Nanobody substitutions against a Pseudoalteromonas transglycosylase SLT domain

The target is a transglycosylase SLT domain-containing protein from Pseudoalteromonas.

Target sequence: MKMLIHILLLKLSFSSVANDQVLKFVEDNCSTNSVDTLLVVKIITHESKAYYKGKPQPWPWTLNVNGKGYWFDSYQEALIKANSALKNKVSKLGIGLGQIEWKFHKHRFDGGLAQALKPKENIKVVCSILNEGRKAGIENSFELAAYYHRPIRDQIAFDYAEKVFK

Starting nanobody, numbered sequentially rather than by an antibody scheme: QVQLVESGGGLVQPGGSLRLSCAASGFIFGIAIMGWYRQAPGKQRELVARFTLGGSTNYADSVKGRFTISGDNAKNTVYLQMNSLKPEDTAVYYCNALVPPQSASGDAVDYWGQGTQVTVSS

A model of the two together, with the target as the first chain:
């Protein structure tokens, strides 16, 4: 009885502890009350998805370079790669937990890529982007997820939102 | 369904003025980056004026000081005020909405209006 319950609690605790720690981190760094922080966790999990035992989890040192994903062990390794990609003028560069598209959002980061790769700063901008969607009249979390991918109300955006909530 | 409907084109004498309007629907207007392009016969479509990602404006060198882009978010409308018009401004003027992705998992999408003819002739 205790061993079987302990094994179940370890599986739940491992998943629960990871989710609780990520949720707390998001709560501490998302400065708006109009955005559901659980939604932010779901988005960064889907966007930066590092697979561990077949389960996606958020990873702060994740890049997308022209559609190819990179997961680094450290901030510095990710920053070196991001700077190289920018120097080479790649057409698509996704940054960190939110996979923020650099080309369209770099103006949000006065400190450049170095700021954007910091987990706290990345989350602040993810939350700010979602809050802008709320202010533009997007009422529910499903549509706000769709907006994060593609701010057009179409099946592509809705397919993304379904994956976020899966 | 996304729609961009231009209006305000027409025939005008050199030195005259026109104001183009573009009424937008079917997307969240405040997040789209609006702009004006033009295409003269036999030429490629070229930028005239657009908003930048930081909220500033960008103009083609040939129109700086004469043309002004502006917007009215309450009416979901973008304008192009065209002053001191020249024969070389004769073209079809197109409204463009660039809808950027937030994440790199998405793609930017361009929407185009049908165009409105501007003719500057004596």
């Amino acid at each position: 009885m205790k061993m079987l319950i302990h094994i179940l609690l370890l599986k739940l605790s491992f998943s629960s502890v990871a989710n609780d720690q990520v949720l707390k981190f998001v709560e501490d760094n998302c400065s708006t009350n109009s955005v559901d922080t659980l939604l932010v966790v779901k988005i960064i999990t889907h966007e930066s998805k590092a697979y561990y035992k077949g389960k996606p989890q958020p990873w702060p040192w994740t890049l997308n370079v022209n559609g190819k994903g990179y997961w680094f062990d450290s901030y510095q390794e990710a920053l070196i790669k991001a700077n190289s990609a920018l120097k080479n003028k790649v057409s698509k560069l996704g940054i960190g937990l939110g996979q923020i598209e650099w080309k369209f959002h770099k103006h949000r980061f006065d400190g450049g890529l170095a700021q954007a790769l910091k987990p706290k700063e990345n989350i602040k901008v993810v939350c700010s982007i979602l809050n802008e969607g709320r202010k533009a009249g997007i009422e529910n979390s499903f549509e706000l997820a769709a907006y994060y991918h593609r701010p057009i109300r179409d099946q592509i955006a809705f397919d993304y939102a379904e994956k976020v909530f899966k | 369904q996304v729609q961009l409907v231009e209006s305000g084109g027409g025939l005008v004498q050199p030195g005259g003025s026109l104001r183009l309007s573009c009424a937008a629907s079917g997307f969240i207007f405040g997040i789209a980056i609006m702009g004006w392009y033009r295409q003269a016969p036999g030429k490629q479509r070229e930028l005239v004026a657009r908003f930048t990602l930081g909220g500033s404006t960008n103009y083609a060198d040939s129109v700086k000081g004469r043309f002004t882009i502006s917007g009215d978010n309450a009416k979901n409308t973008v304008y192009l005020q065209m002053n001191s018009l020249k024969p070389e401004d004769t073209a079809v003027y197109y409204c463009n909405a660039l809808v950027p992705p937030q994440s790199a998992s998405g793609d930017a999408v361009d929407y185009w209006g049908q165009g409105t003819q501007v003719t500057v002739s004596s």

All structures and binding effects here come from computation, not measurement.

The first candidate is I31S/V99L/Q102S. Binder Ile31 in CDR1 rests on target Tyr147 and Pro151. In CDR3, Val99 contacts target Pro151 and Ile152, while Gln102 hydrogen-bonds to target His105 and Tyr147. The substitutions are predicted to strengthen binding and become the baseline. Ser31 adds a hydrogen bond to Tyr147, and Leu99 keeps valine's partners. Ser102 gives up glutamine's side-chain bonds but finds the Tyr148 backbone, retaining its own backbone bonds to target Glu101 and Tyr148. Small hydroxyl groups may suit these sites, though no substitution can be credited individually.

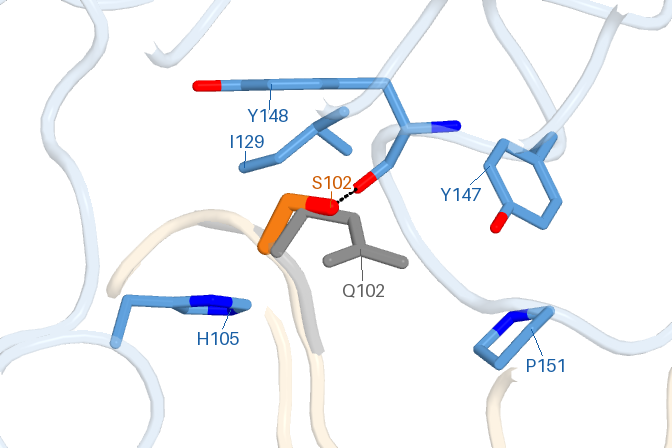
Q102S near target His105, Tyr147 and Tyr148, with the old side chain gray, the new one orange and target residues blue. Only one of the repeated predictions is pictured each time, with dashes for its possible hydrogen bonds; the text counts only contacts that most of the models share.

Next is S102D, at the binder serine lying against target Ile129 and Tyr148. With it, the target is predicted to find the nanobody a far looser partner, and the baseline stands. No reliable pose emerges. A carboxylate is probably costly to bury here, and it cannot donate a hydrogen bond as serine or glutamine can.

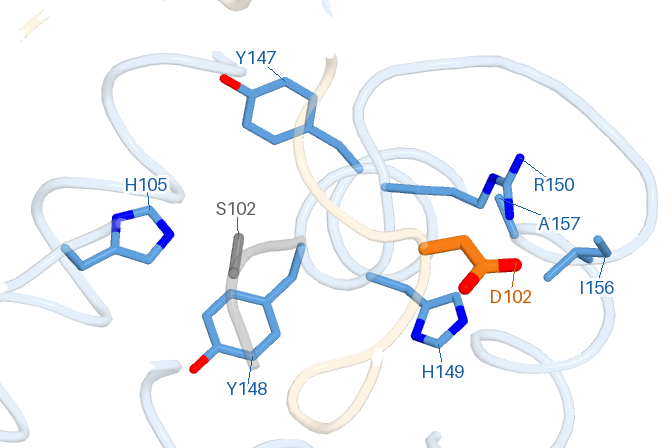
S102D laid onto the earlier design's pose, near target Tyr147, Tyr148 and His149.

I28F changes a CDR1 residue touching target Ala136, Ile138 and Tyr147. Against the baseline, the computed outcome is positive for binding, and Phe28 is carried forward. It leaves Ala136 but reaches target Pro151, Ile152 and Arg153, and forms a backbone hydrogen bond with Pro151. Binder Phe27 also settles on Ile152. The broad ring appears to bridge the Ile138 surface and the loop around Pro151.

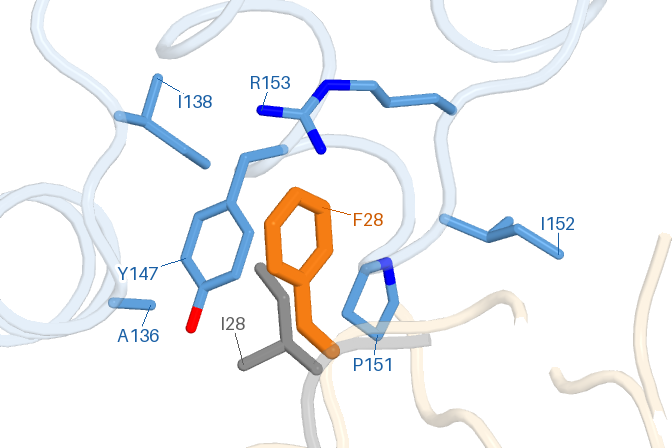
I28F among target Ile138, Tyr147, Pro151, Ile152 and Arg153.

F28V/L98R/S105L alters that phenylalanine and two CDR3 residues: Leu98, which grazes target Phe104, and Ser105, which hydrogen-bonds to target Glu47. The predicted binding call is a loss, so the baseline stays. Val28 keeps only Tyr147 and the Pro151 backbone bond, Arg98 remains peripheral, and Leu105 meets Glu47 without a hydrogen bond. Reduced packing and a nonpolar group beside a charge could both contribute.

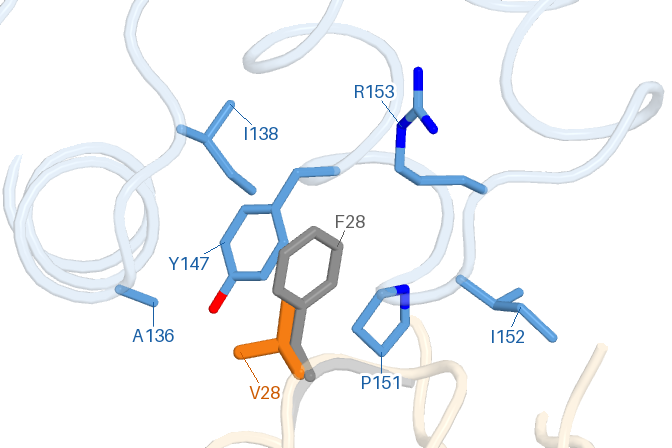
F28V beside target Ile138, Tyr147 and Pro151.

P101L replaces a CDR3 proline that sits on target Phe104 and hydrogen-bonds through its backbone to target His105. It is predicted to weaken binding greatly and is dropped. The model cannot place this nanobody with confidence. Proline restricts the backbone and may hold the loop in shape, while leucine may also be too bulky.

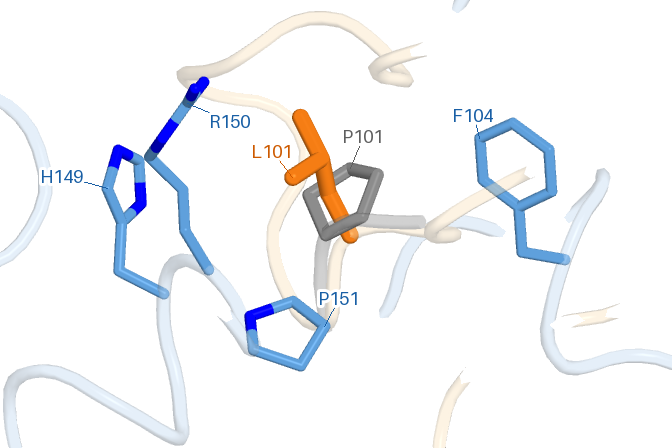
P101L near target Phe104, His149, Arg150 and Pro151.

F28L exchanges the binder ring spanning target Ile138 to Arg153 for an aliphatic side chain. If it is built in, the target is expected to find a much looser partner, so Phe28 stays. Leu28 contacts target Ala136, Ile138 and Tyr147, as isoleucine did, and loses Pro151, Ile152 and Arg153. Binder Phe27 leaves Ile152 too. Hydrophobicity alone seems insufficient without the ring's reach and shape.

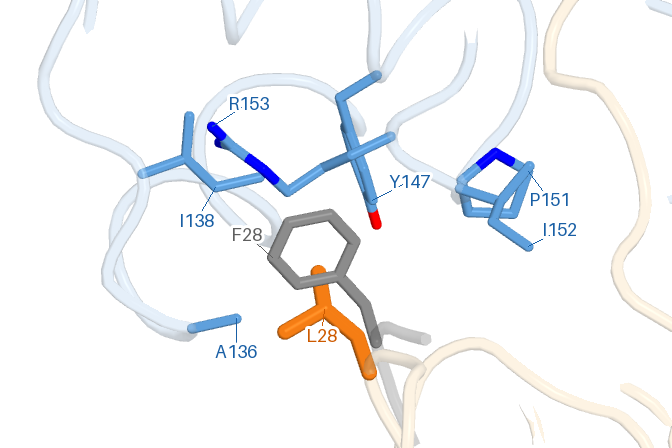
F28L among target Ala136, Ile138, Tyr147 and Pro151.

P101V returns to the binder proline against target Phe104 and His105. The computed outcome is negative for binding, and the baseline is kept. Val101 preserves both interactions and also touches target Glu101, so the contacts do not explain the decline. Losing proline's backbone constraint would fit both this result and the leucine result.

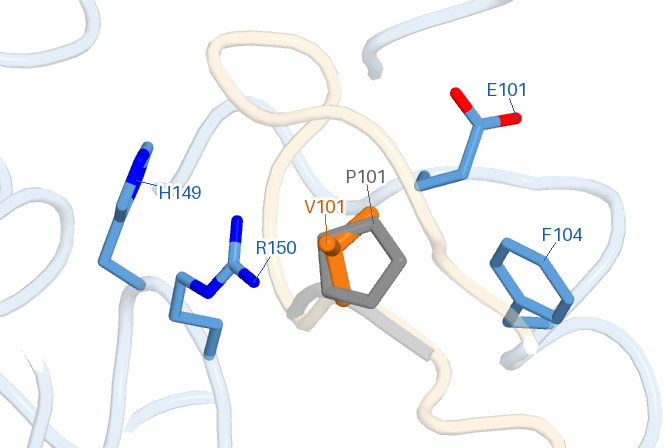
P101V near target Glu101 and Phe104.

S105D changes the binder serine that hydrogen-bonds to target Glu47. The predicted call is a loss of binding, and Ser105 is retained. Asp105 puts a negative charge close to the glutamate, probably replacing a favorable bond with repulsion. Like leucine, it lacks a hydroxyl to donate to that carboxylate.

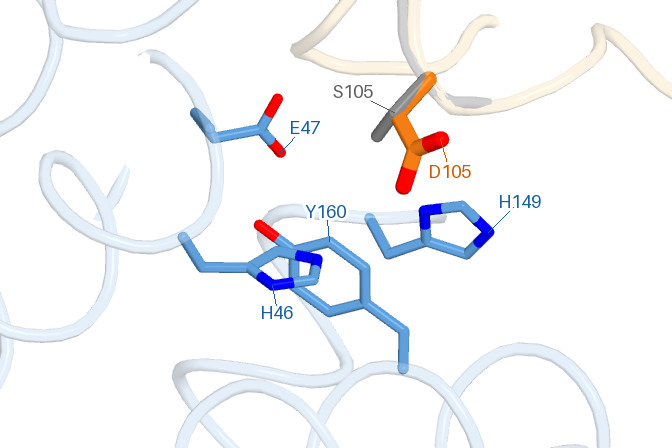
S105D near target His46, Glu47 and His149.

In G26W/L99I/D107L, binder Gly26 of CDR1 skims target Ile152, Leu99 rests on target Pro151 and Ile152, and Asp107 of CDR3 forms a salt bridge with target Lys92. The set is predicted to weaken binding sharply and is discarded. Trp26 hardly reaches the target, Ile99 keeps the same partners, and Leu107 cannot form the salt bridge. Binder Phe28 and Ser31 also lose their hydrogen bonds to target Pro151 and Tyr147. Either the missing charge pair or a disturbed CDR1 could be responsible.

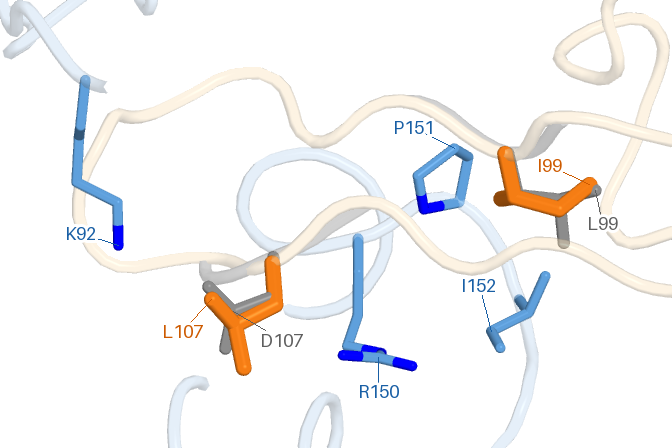
L99I and D107L with target Lys92, Arg150, Pro151 and Ile152.

L53A shortens a CDR2 residue that contacts target Phe104 and His107, with a backbone hydrogen bond to the latter. The target is predicted to find this nanobody a tighter partner, and it becomes the baseline. Ala53 lets go of His107 but stays on Phe104, where binder Ile33 and Leu98 now join it. Removing bulk may let these neighbors close around the target's ring.

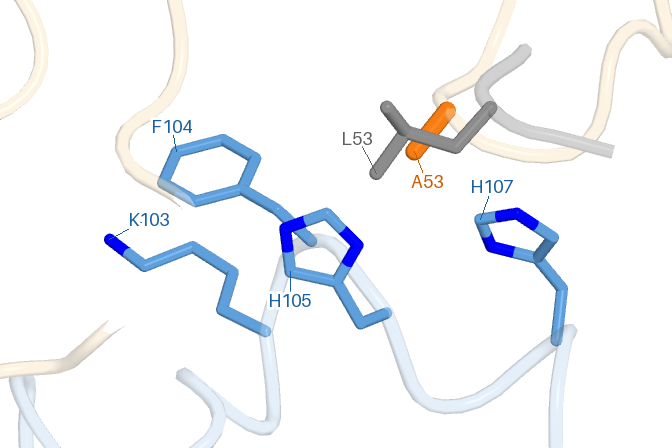
L53A beside target Phe104 and His107.

A53L/G54Y/A108R involves binder Ala53 and, in CDR3, Ala108, both on target Phe104, plus Gly54 of CDR2, which brushes target His107. The computed outcome is strongly negative for binding, and the baseline holds. Tyr54 hydrogen-bonds to target Lys106, and Leu53 regains its backbone bond to His107. However, Arg108 lies near the like-charged target Lys103, binder Ile33 leaves Phe104, and binder Phe28 loses its backbone bond. Repulsion and crowding plausibly outweigh the additions.

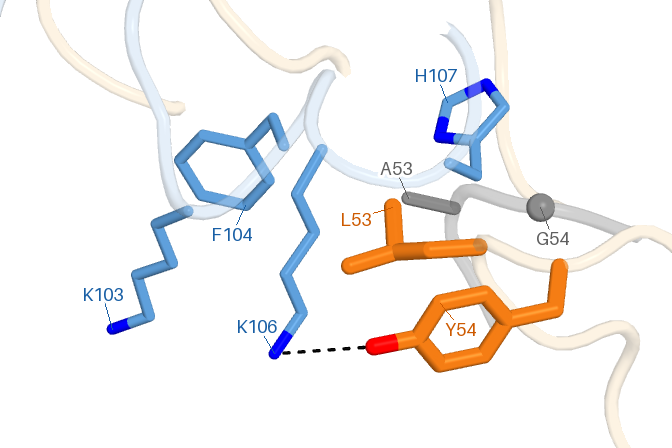
A53L and G54Y near target Lys103, Phe104, Lys106 and His107.

A104S adds a hydroxyl to a CDR3 alanine that touches target Asn64 and bonds through its backbone to target Lys92 and Gln99. The predicted binding call is essentially no change, and the baseline keeps Ala104. Serine makes the same contacts. The hydrogen bonds here use the main chain, which probably explains why either small residue serves.

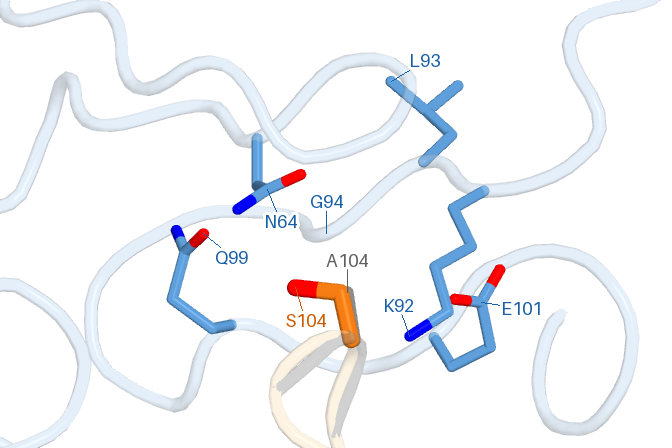
A104S among target Asn64, Lys92 and Gln99.

S102D is tried again, now with Ala53 and Phe28 present, at the binder serine bonded to the backbone of target Tyr148. It is predicted to weaken binding severely and is set aside. Once more there is no dependable pose, suggesting that changes elsewhere do not offset a charge at this site.

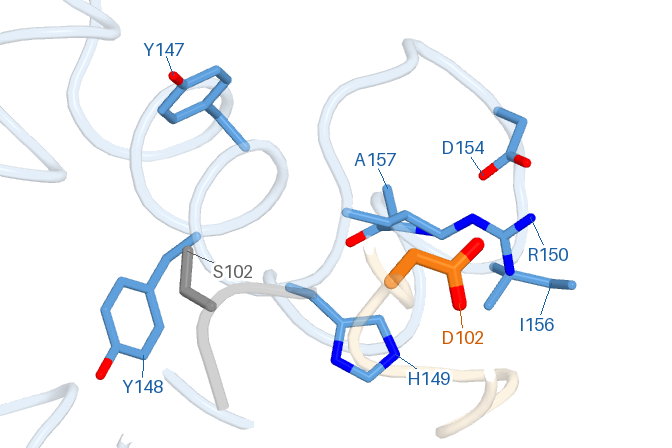
S102D laid onto the earlier design's pose, near target Tyr148, His149 and Asp154.

I33N makes a polar residue of the CDR1 isoleucine lying on target Phe104. With it, the target is expected to find a looser partner, so Ile33 remains. Asn33 makes only marginal contact with the ring. A shorter amide side chain probably covers this aromatic surface less well than a hydrocarbon does.

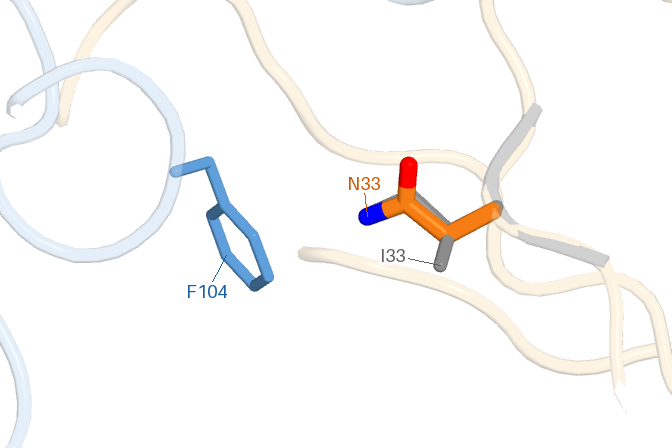
I33N beside target Phe104.

F28I/S102Q/V109A restores two starting residues and trims CDR3. Binder Phe28 spans target Ile138 to Arg153, Ser102 bonds to target Tyr148, and Val109 scarcely meets target Arg150. The computed outcome is heavily negative for binding, leaving the baseline in place. Ile28 loses the Pro151 loop. Gln102 regains a hydrogen bond to target His105 but loses those to Tyr148, and Ala109 stays peripheral. The decline agrees with the earlier preference for Phe28, though the other substitutions may add to it.

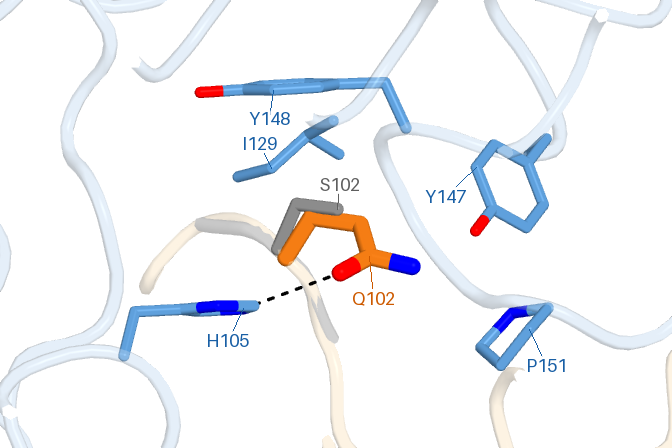
S102Q near target His105, Ile129, Tyr147 and Tyr148.

F28L/S31Q/P100L changes binder Phe28 and Ser31, which both contact target Tyr147 and Pro151, and CDR3 Pro100, which lies on target Phe104. The predicted call is a large loss of binding, and none is kept. Gln31 and Leu100 preserve their predecessors' contacts, but Leu28 holds only target Ala136 and Ile138, and binder Ile33 and Leu98 slip off Phe104. F28L was very unfavorable alone, so this says little about the other two.

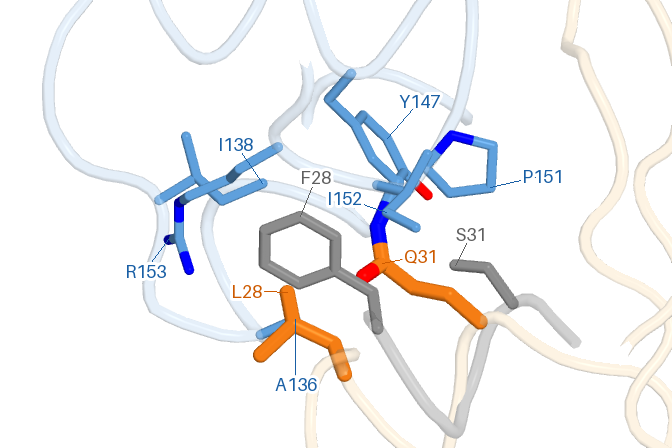
F28L and S31Q near target Ala136, Ile138, Tyr147 and Pro151.

In G26L/S31E/G54Y, binder Gly26 and Gly54 lie at the fringe, by target Ile152 and His107 respectively, while Ser31 hydrogen-bonds to target Tyr147. The combination is predicted to weaken binding markedly, and the baseline is unchanged. Tyr54 bonds to target Lys106 and the Lys103 backbone, but Leu26 and Glu31 make no lasting contact, and binder Phe28 leaves target Ile138 and Tyr147. CDR1 seems to be displaced, perhaps by the new charge or the loss of glycine's flexibility.

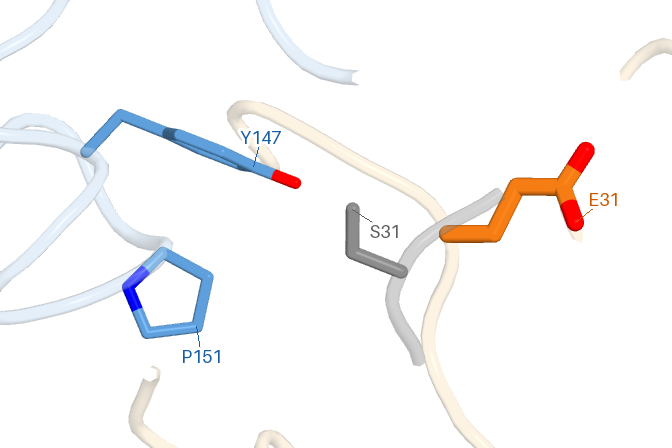
S31E near target Tyr147 and Pro151.

The best design overall carries I28F/I31S/L53A/V99L/Q102S. It is predicted to bind far better than the starting nanobody, with a confidently modelled interface.

Final sequence: QVQLVESGGGLVQPGGSLRLSCAASGFFFGSAIMGWYRQAPGKQRELVARFTAGGSTNYADSVKGRFTISGDNAKNTVYLQMNSLKPEDTAVYYCNALLPPSSASGDAVDYWGQGTQVTVSS

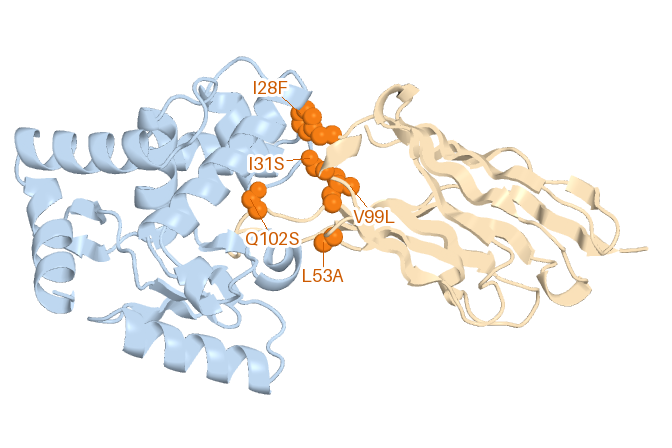
The final complex, with the target pale blue, the binder pale orange and side chains that differ from the start as orange spheres.

The predictions favor an aromatic ring at binder position 28, reaching from target Ile138 and Tyr147 to the Pro151 loop, where smaller aliphatic residues fare worse. Binder Phe27, Leu99 and Tyr111 help cover target Ile152, and Ser31 bonds to target Tyr147, although Ser31 and Leu99 were never tested alone. Around target Phe104, the favored binder residues are compact and nonpolar: a small Ala53, hydrophobic Ile33 and rigid Pro101, alongside Leu98, Pro100 and Ala108.

Further along CDR3, the models favor a neutral residue at 102, with serine in the best design, and accept alanine or serine at 104. Binder Ser103 and Ser105 offer hydroxyls to target Glu47, and Asp107 pairs with target Lys92. The clearest things to avoid are aspartate at binder 102 or 105, asparagine at 33, and replacing Phe28 or Pro101. Bulky residues at binder 26 or 54, arginine at 108 and removal of the salt bridge appear only in unfavorable combinations, so the predictions count against them less firmly.